# Reading a Binder Interface on a Bacterial Single-Stranded DNA-Binding Protein

The target is a bacterial single-stranded DNA-binding protein, one of the proteins that coat and protect exposed DNA strands. The chain shown may be one domain of it.

Target sequence: MPPVYINKVFLAGNLTKDPEMRYMPSGSPVTNFRLAVNRRFRNRNGEEVEEVCFIDVVVYGRMAEICNEYLSKGRNVLVEGRLRYETWETDVGRRSKHVVVADSVKFLGGREEEKAVEEEEIRPDLSGVDLEDDDEFPF

The binder is a minibinder of 83 residues, and the first template is this design.

Starting binder sequence: GERERIREEIEEIVEEIEELIDEGVVDAEFDVEFDDEGDVVFLFMILNGVIPPGADPETIEHVQELLDLFTRLFDLLERLARQ

No laboratory measurement stands behind these notes: the structures are modelled, and each effect is called from a structure prediction model's own score for the interface.

The site is mostly strand. Target residues Val4 to Asn14 supply a long edge with apolar side chains such as Ile6, Phe10 and Leu11. Beside it lie Val37, Asn38 and two positively charged residues, Arg39 and Arg40. Leu78, Val79, Glu80 and Lys106 form another patch, and the loop residues Met1, Pro2 and Pro3 sit at one end.

The binder lays its strand 2 along that edge. Backbone hydrogen bonds pair binder Leu43, Met45, Leu47, Gly49 and Ile51 with target Ala12, Phe10, Lys8, Ile6 and Val4. Binder helix 2 adds Val63, Leu67, Phe70 and Phe74, while Asp31 and Glu33 on strand 1 face the arginines. Each variant below is compared with the template, meaning the best design so far.

## 1. L67W

With L67W, the affinity of the binder for the target is predicted to fall. The template stays as it is.

Leu67 sits on binder helix 2 and rests against target Lys8. The tryptophan keeps that contact and adds one with target Ile6, so the list of contacts grows while the prediction worsens. A plausible inference is that the large aromatic side chain is too bulky for this spot.

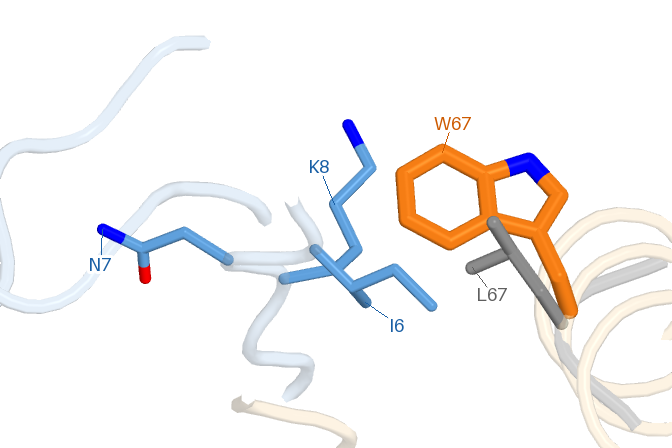
Close-up of L67W near target Ile6, Asn7 and Lys8, with the old side chain in gray, the new one in orange and the target's residues in blue. These views use one predicted model apiece and draw its polar contacts as dashes; the description keeps to bonds found in a majority of the models.

## 2. F42G

In our computational screen, F42G is predicted to strengthen binding, and by a large margin. The replacement is carried forward, so the template now has Gly42.

Position 42 opens binder strand 2. Phe42 lies against target Val37 and Asn38; Gly42, with no side chain beyond a hydrogen, only grazes Ala12, Val37 and Asn38. Perhaps a bulky aromatic ring is poorly suited to this partly polar surface, but the contacts alone do not explain so large a gain.

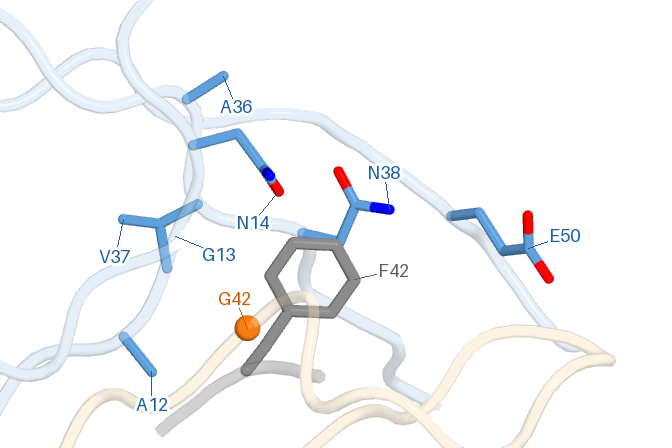
Close-up of F42G, with target residues including Ala12, Val37, Asn38 and Glu50.

## 3. L43Q + L47D

The binder bearing L43Q + L47D is expected to engage the target far less tightly than the template does. Neither replacement is kept.

Both positions are on binder strand 2. In the template, Leu43 nestles against target Phe10, Leu11 and Ala12, and Leu47 against Ile6; their backbones also hydrogen-bond to Ala12 and Lys8. In the variant, neither new residue can be placed with confidence. The likely reason is that polar glutamine and charged aspartate are a poor match for apolar neighbors, though the pair does not show which replacement costs more.

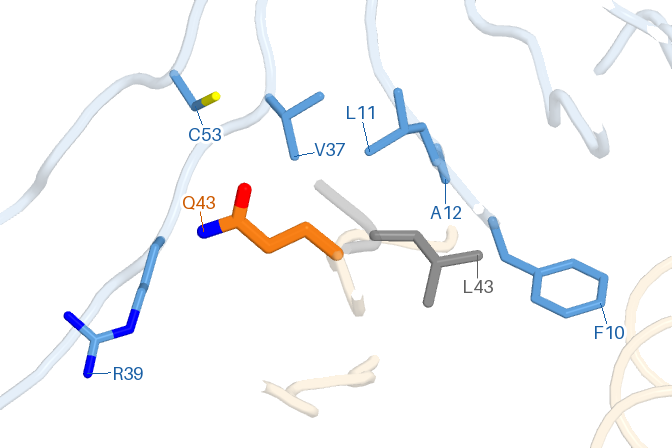
Close-up of L43Q, with target residues including Phe10, Leu11, Ala12 and Val37.

## 4. Q83W

With Q83W, the affinity of the binder for the target is predicted to fall sharply. The template keeps Gln83.

Residue 83 is the last in the binder chain. Neither the glutamine nor the tryptophan makes a steady contact with the target, so the contacts offer no explanation for the large loss.

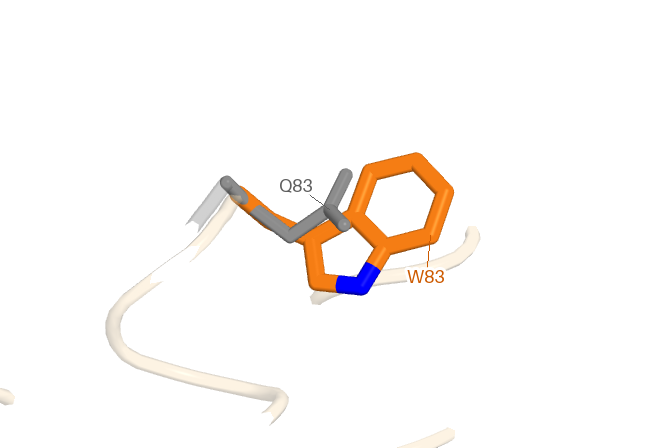
Close-up of Q83W, where no target residue is close enough to be drawn.

## 5. Q83A

In our computational screen, Q83A is predicted to leave binding essentially unchanged. The template still keeps Gln83.

Alanine, like glutamine, has no steady target contact here. The glutamine side chain therefore appears dispensable, which is what one would expect of a residue that does not reach the target.

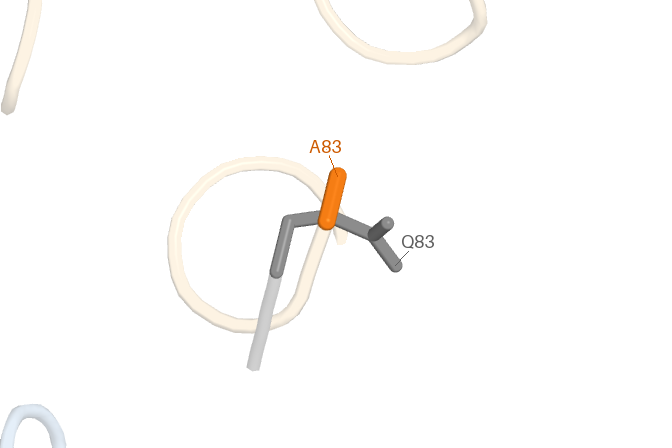
Close-up of Q83A, where no target residue is close enough to be drawn.

## 6. L43M + M45A

The binder bearing L43M + M45A is expected to engage the target less tightly than the template does. Both replacements are set aside.

On binder strand 2, Met43 keeps its neighbors Phe10 and Ala12 but loses Leu11. Ala45 still touches Phe10, and both backbone hydrogen bonds, to Ala12 and Phe10, survive. The loss may reflect a poorer apolar fit, since alanine is much smaller than methionine and Met43 gives up a neighbor. The two effects are not separated.

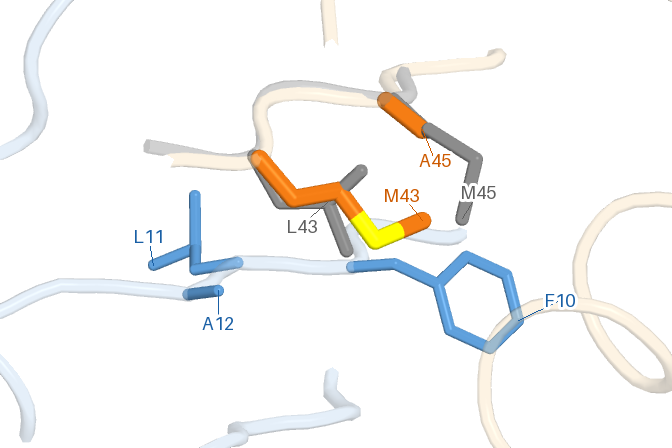
Close-up of L43M + M45A beside target Phe10, Leu11 and Ala12.

## 7. L67I

With L67I, the affinity of the binder for the target is predicted to fall. Leu67 remains in the template.

This is the helix 2 position already tried as tryptophan. Leucine rests on target Lys8; isoleucine loses that contact and only brushes Ile6. Isoleucine is as apolar as leucine and has the same number of atoms, so the inference is that side-chain shape matters here, not just greasiness.

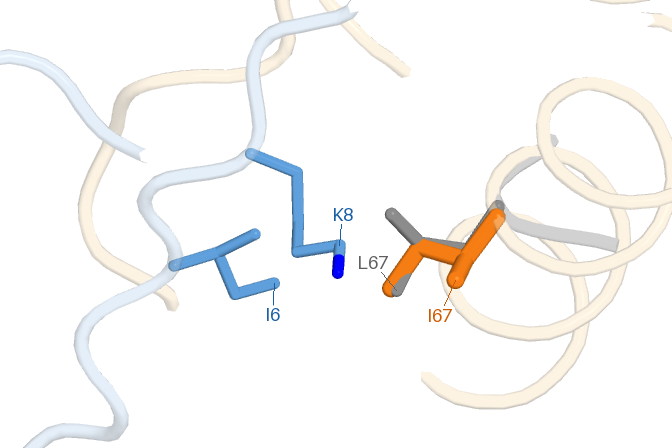
Close-up of L67I beside target Ile6 and Lys8.

## 8. D31L

In our computational screen, D31L is predicted to weaken binding substantially. The template keeps Asp31.

Asp31, on binder strand 1, both touches target Arg39 and forms a salt bridge with it. Leu31 still touches the arginine but cannot pair with its charge. Elsewhere, the side chain of binder Asn48 gains a hydrogen bond to the backbone of target Ile6, while binder Phe74 loses its contact with Lys106. A likely reason for the drop is that an apolar side chain is a poor partner for a charged arginine.

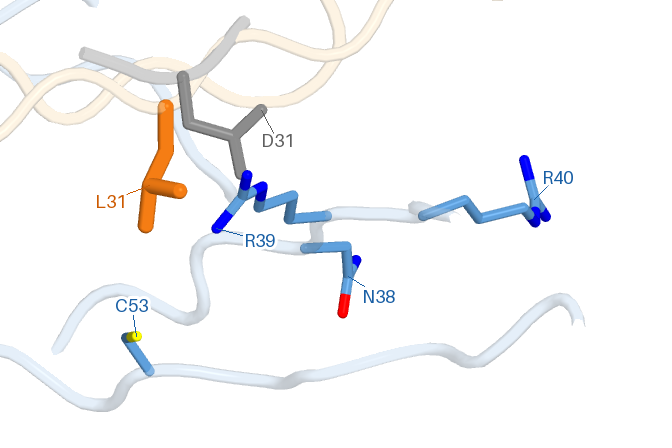
Close-up of D31L, with target residues Asn38, Arg39, Arg40 and Cys53.

## 9. E33Q + Q83W

The binder bearing E33Q + Q83W is expected to engage the target less tightly than the template does. Neither replacement is adopted.

Glu33, on binder strand 1, touches target Asn38, Arg39 and Arg40 and forms a salt bridge with Arg40, although target Glu50 brings a like charge close by. Gln33 gives up the salt bridge and gains a side-chain hydrogen bond to the backbone of Arg39. Trp83 again has no steady contact. Since Q83W alone is already predicted to be harmful, it may account for the loss; the effect of E33Q remains unknown.

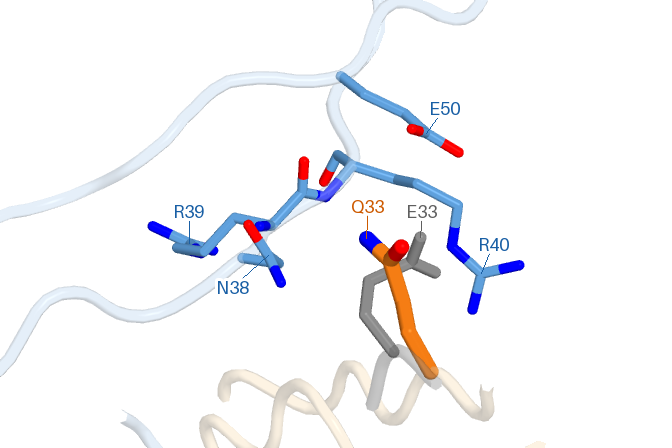
Close-up of E33Q, with target residues Asn38, Arg39, Arg40 and Glu50.

## 10. E33L + R82E

With E33L + R82E, the affinity of the binder for the target is predicted to stay about where it was. The template keeps Glu33 and Arg82.

Leu33 still touches target Asn38 and Arg40, but it loses Arg39 and the salt bridge with Arg40. Near the end of helix 2, Arg82 only grazes target Glu114, and Glu82 only grazes Arg111. Both versions of residue 82 thus sit near an opposite charge. The pair is tolerated, but small opposing effects could be hidden within it.

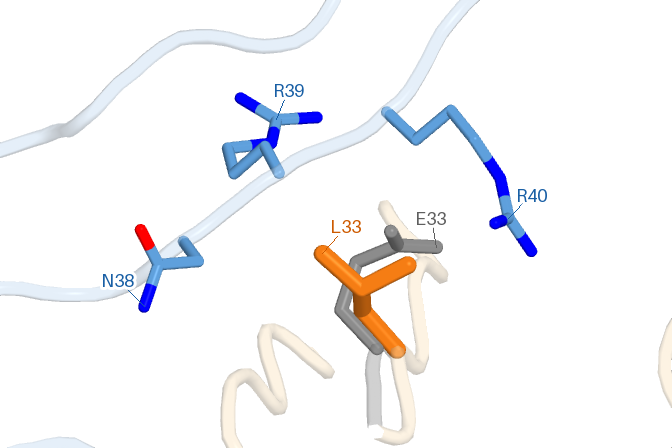
Close-up of E33L, with target residues Asn38, Arg39 and Arg40.

## 11. D31N + F44I

In our computational screen, D31N + F44I is predicted to strengthen binding. Both replacements are carried forward, so the template now has Asn31, Gly42 and Ile44.

Asn31 keeps its contact with target Arg39 but not the salt bridge. On strand 2, Phe44 touches Leu11 and Ile55, whereas Ile44 touches Val37 and Arg39. Binder Asn48 also gains a side-chain hydrogen bond to the backbone of Ile6, and binder Pro53 gains a contact with Met1. One possible reason is that the smaller, non-aromatic isoleucine fits better beside Val37, but the credit cannot be divided between the two replacements.

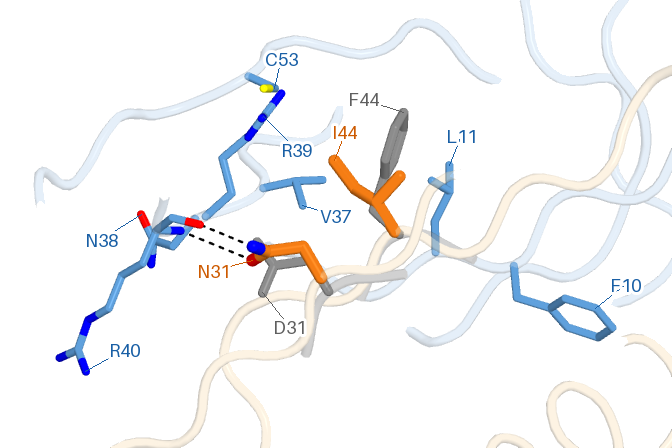
Close-up of D31N + F44I, with target residues including Leu11, Val37, Arg39 and Arg40.

## 12. E18R

The binder bearing E18R is expected to engage the target about as tightly as the template does. The template keeps Glu18.

Residue 18 is on binder helix 1 and has no steady target contact as either glutamate or arginine. Even a full reversal of charge makes little predicted difference, plausibly because the side chain is away from the interface.

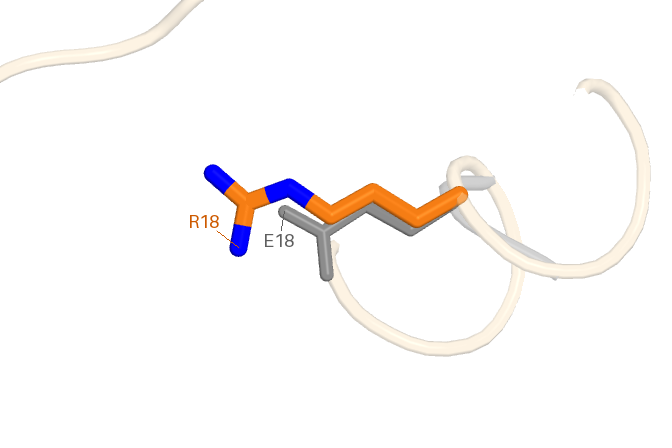
Close-up of E18R, where no target residue is close enough to be drawn.

## 13. V41K

With V41K, the affinity of the binder for the target is predicted to stay about where it was. Val41 remains in the template.

Val41, at the start of binder strand 2, lightly touches target Ala12, Gly13, Asn14 and Asn38. Lys41 settles on Asn38 and forms a salt bridge with Glu50, but it also comes near the like charge of Arg40. The side-chain hydrogen bond from binder Asn48 to the backbone of Ile6 is lost. Attraction and repulsion may roughly cancel.

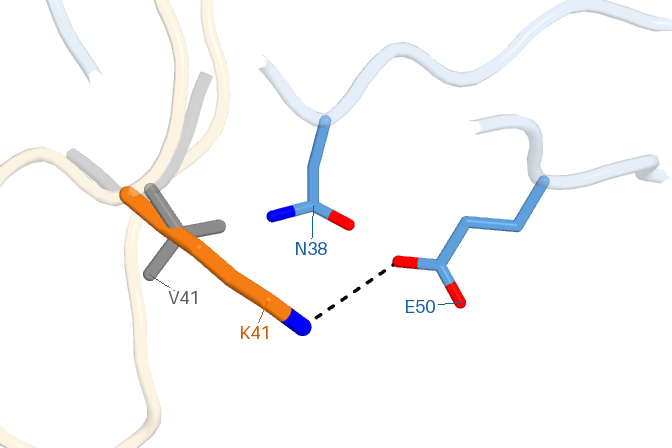
Close-up of V41K beside target Asn38 and Glu50.

## 14. E18R + E29P

In our computational screen, E18R + E29P is predicted to leave binding essentially unchanged. Neither replacement enters the template.

Residue 29 is on binder strand 1. Like residue 18, it has no steady target contact before or after the change. Binder Ile51 and Val63 lose their contacts with target Ile6, yet the prediction barely moves. The simplest inference is that both replaced side chains lie outside the working interface.

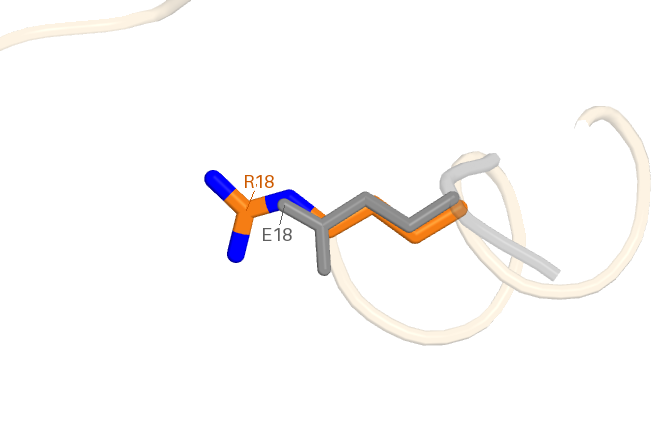
Close-up of E18R, where no target residue is close enough to be drawn.

## 15. L67P

The binder bearing L67P is expected to engage the target far less tightly than the template does. Leu67 is retained.

Pro67 loses the contact with target Lys8 and only skims Ile6. Other contacts disappear too: binder Val40 with Ala12, Ile51 with Ile6, and Pro53 with Met1. Proline is generally disruptive within a helix, which probably contributes to a loss that extends beyond one side chain.

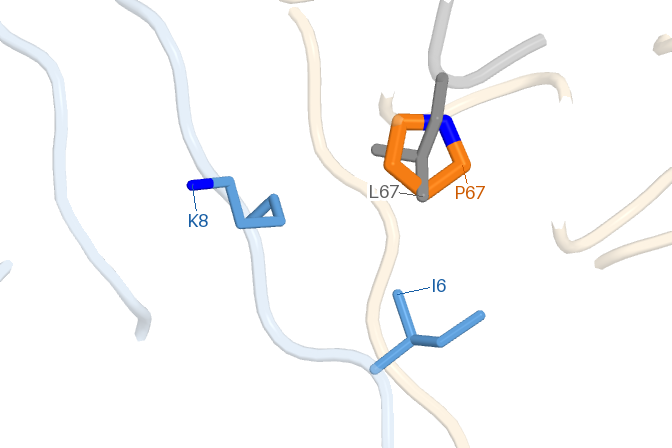
Close-up of L67P beside target Ile6 and Lys8.

## 16. N48T

With N48T, the affinity of the binder for the target is predicted to stay about where it was. The template keeps Asn48.

On binder strand 2, the Asn48 side chain hydrogen-bonds to the backbone of target Ile6 and touches Leu83. Thr48 does neither and rests on Asn7 instead. Threonine is also small and polar, which may be why the exchange is tolerated.

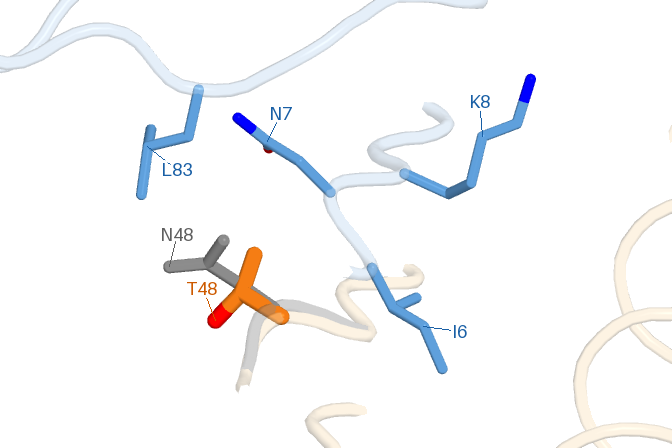
Close-up of N48T, with target residues Ile6, Asn7, Lys8 and Leu83.

## 17. V41Y

In our computational screen, V41Y is predicted to leave binding essentially unchanged. Val41 stays in the template.

Tyr41 exchanges valine's light touches for a firmer contact with target Asn38, while binder Asn48 again loses its hydrogen bond to the backbone of Ile6. This position seems to accept a large aromatic side chain as readily as a charged one, perhaps because valine was only lightly engaged.

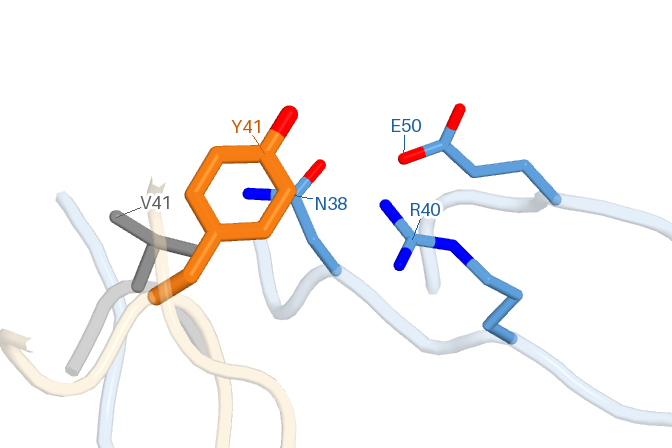
Close-up of V41Y, with target residues Asn38, Arg40 and Glu50.

## 18. E18R + V41K

The binder bearing E18R + V41K is expected to engage the target about as tightly as the template does. Neither replacement is carried forward.

Arg18 remains without a steady contact. Lys41 rests on target Asn38, but this time no salt bridge with Glu50 appears, and the Asn48 hydrogen bond to Ile6 is missing again. Since each replacement alone is also predicted to be neutral, the pair gives no sign of cooperation.

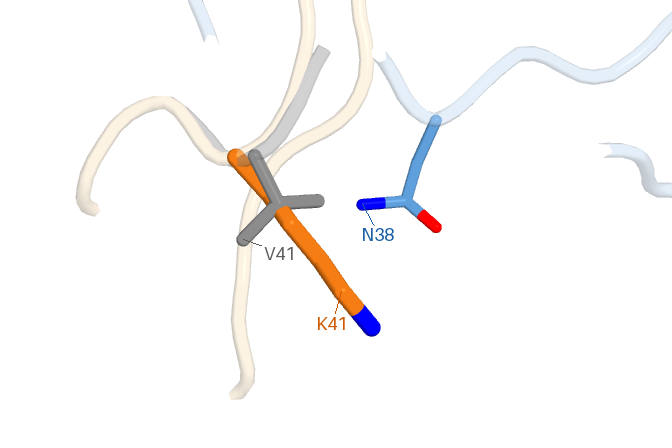
Close-up of V41K beside target Asn38.

## 19. M45Q

With M45Q, the affinity of the binder for the target is predicted to stay about where it was. The template keeps Met45.

Gln45, in the middle of binder strand 2, preserves both the backbone hydrogen bond to target Phe10 and the contact with its side chain. The Asn48 hydrogen bond to Ile6 is lost. Glutamine is similar in length to methionine, which may let it cover Phe10 despite being more polar.

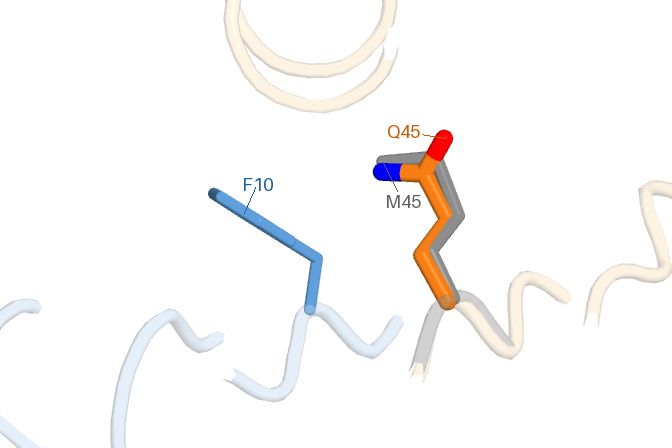
Close-up of M45Q beside target Phe10.

## The final design

The best design is the starting binder with D31N + F42G + F44I. Its predicted binding is far better than that of the start, and its interface is modelled with confidence.

Final binder sequence: GERERIREEIEEIVEEIEELIDEGVVDAEFNVEFDDEGDVVGLIMILNGVIPPGADPETIEHVQELLDLFTRLFDLLERLARQ

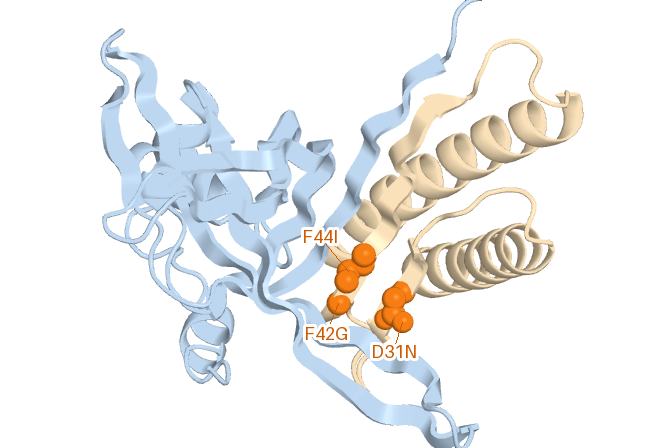
The whole final complex, with the target in pale blue, the binder in pale orange and the side chains that differ from the start shown as orange spheres.

## What this target wants from a binder

The predictions favor a strand laid along target residues Val4 to Ala12, held by backbone hydrogen bonds and lined with apolar side chains. Leu43 and Leu47 fill this role against Phe10, Leu11, Ala12 and Ile6. Replacing both with polar or charged residues is predicted to be very costly, though their separate contributions are unknown. Position 45 is more forgiving: glutamine is tolerated there, while alanine was tried only alongside L43M.

At the start of that strand, glycine is strongly favored over phenylalanine at 42, and position 41 accepts valine, lysine or tyrosine. At 44, isoleucine is promising near Val37 and Arg39, but it was tested only together with D31N.

Beside Arg39, position 31 appears to need a polar side chain. Leucine is predicted to be poor, while asparagine appears in an improved pair, so a salt bridge does not seem essential. Glu33 can pair with Arg40, but its importance is unsettled because it was never changed alone.

On helix 2, leucine at 67 is the clearest preference: tryptophan, isoleucine and proline are all predicted to be worse, with proline the most damaging. At the chain end, avoid tryptophan at 83, even though the contacts do not reveal why; alanine is acceptable. Finally, changes at positions that do not reach the target, such as 18, offer little predicted return.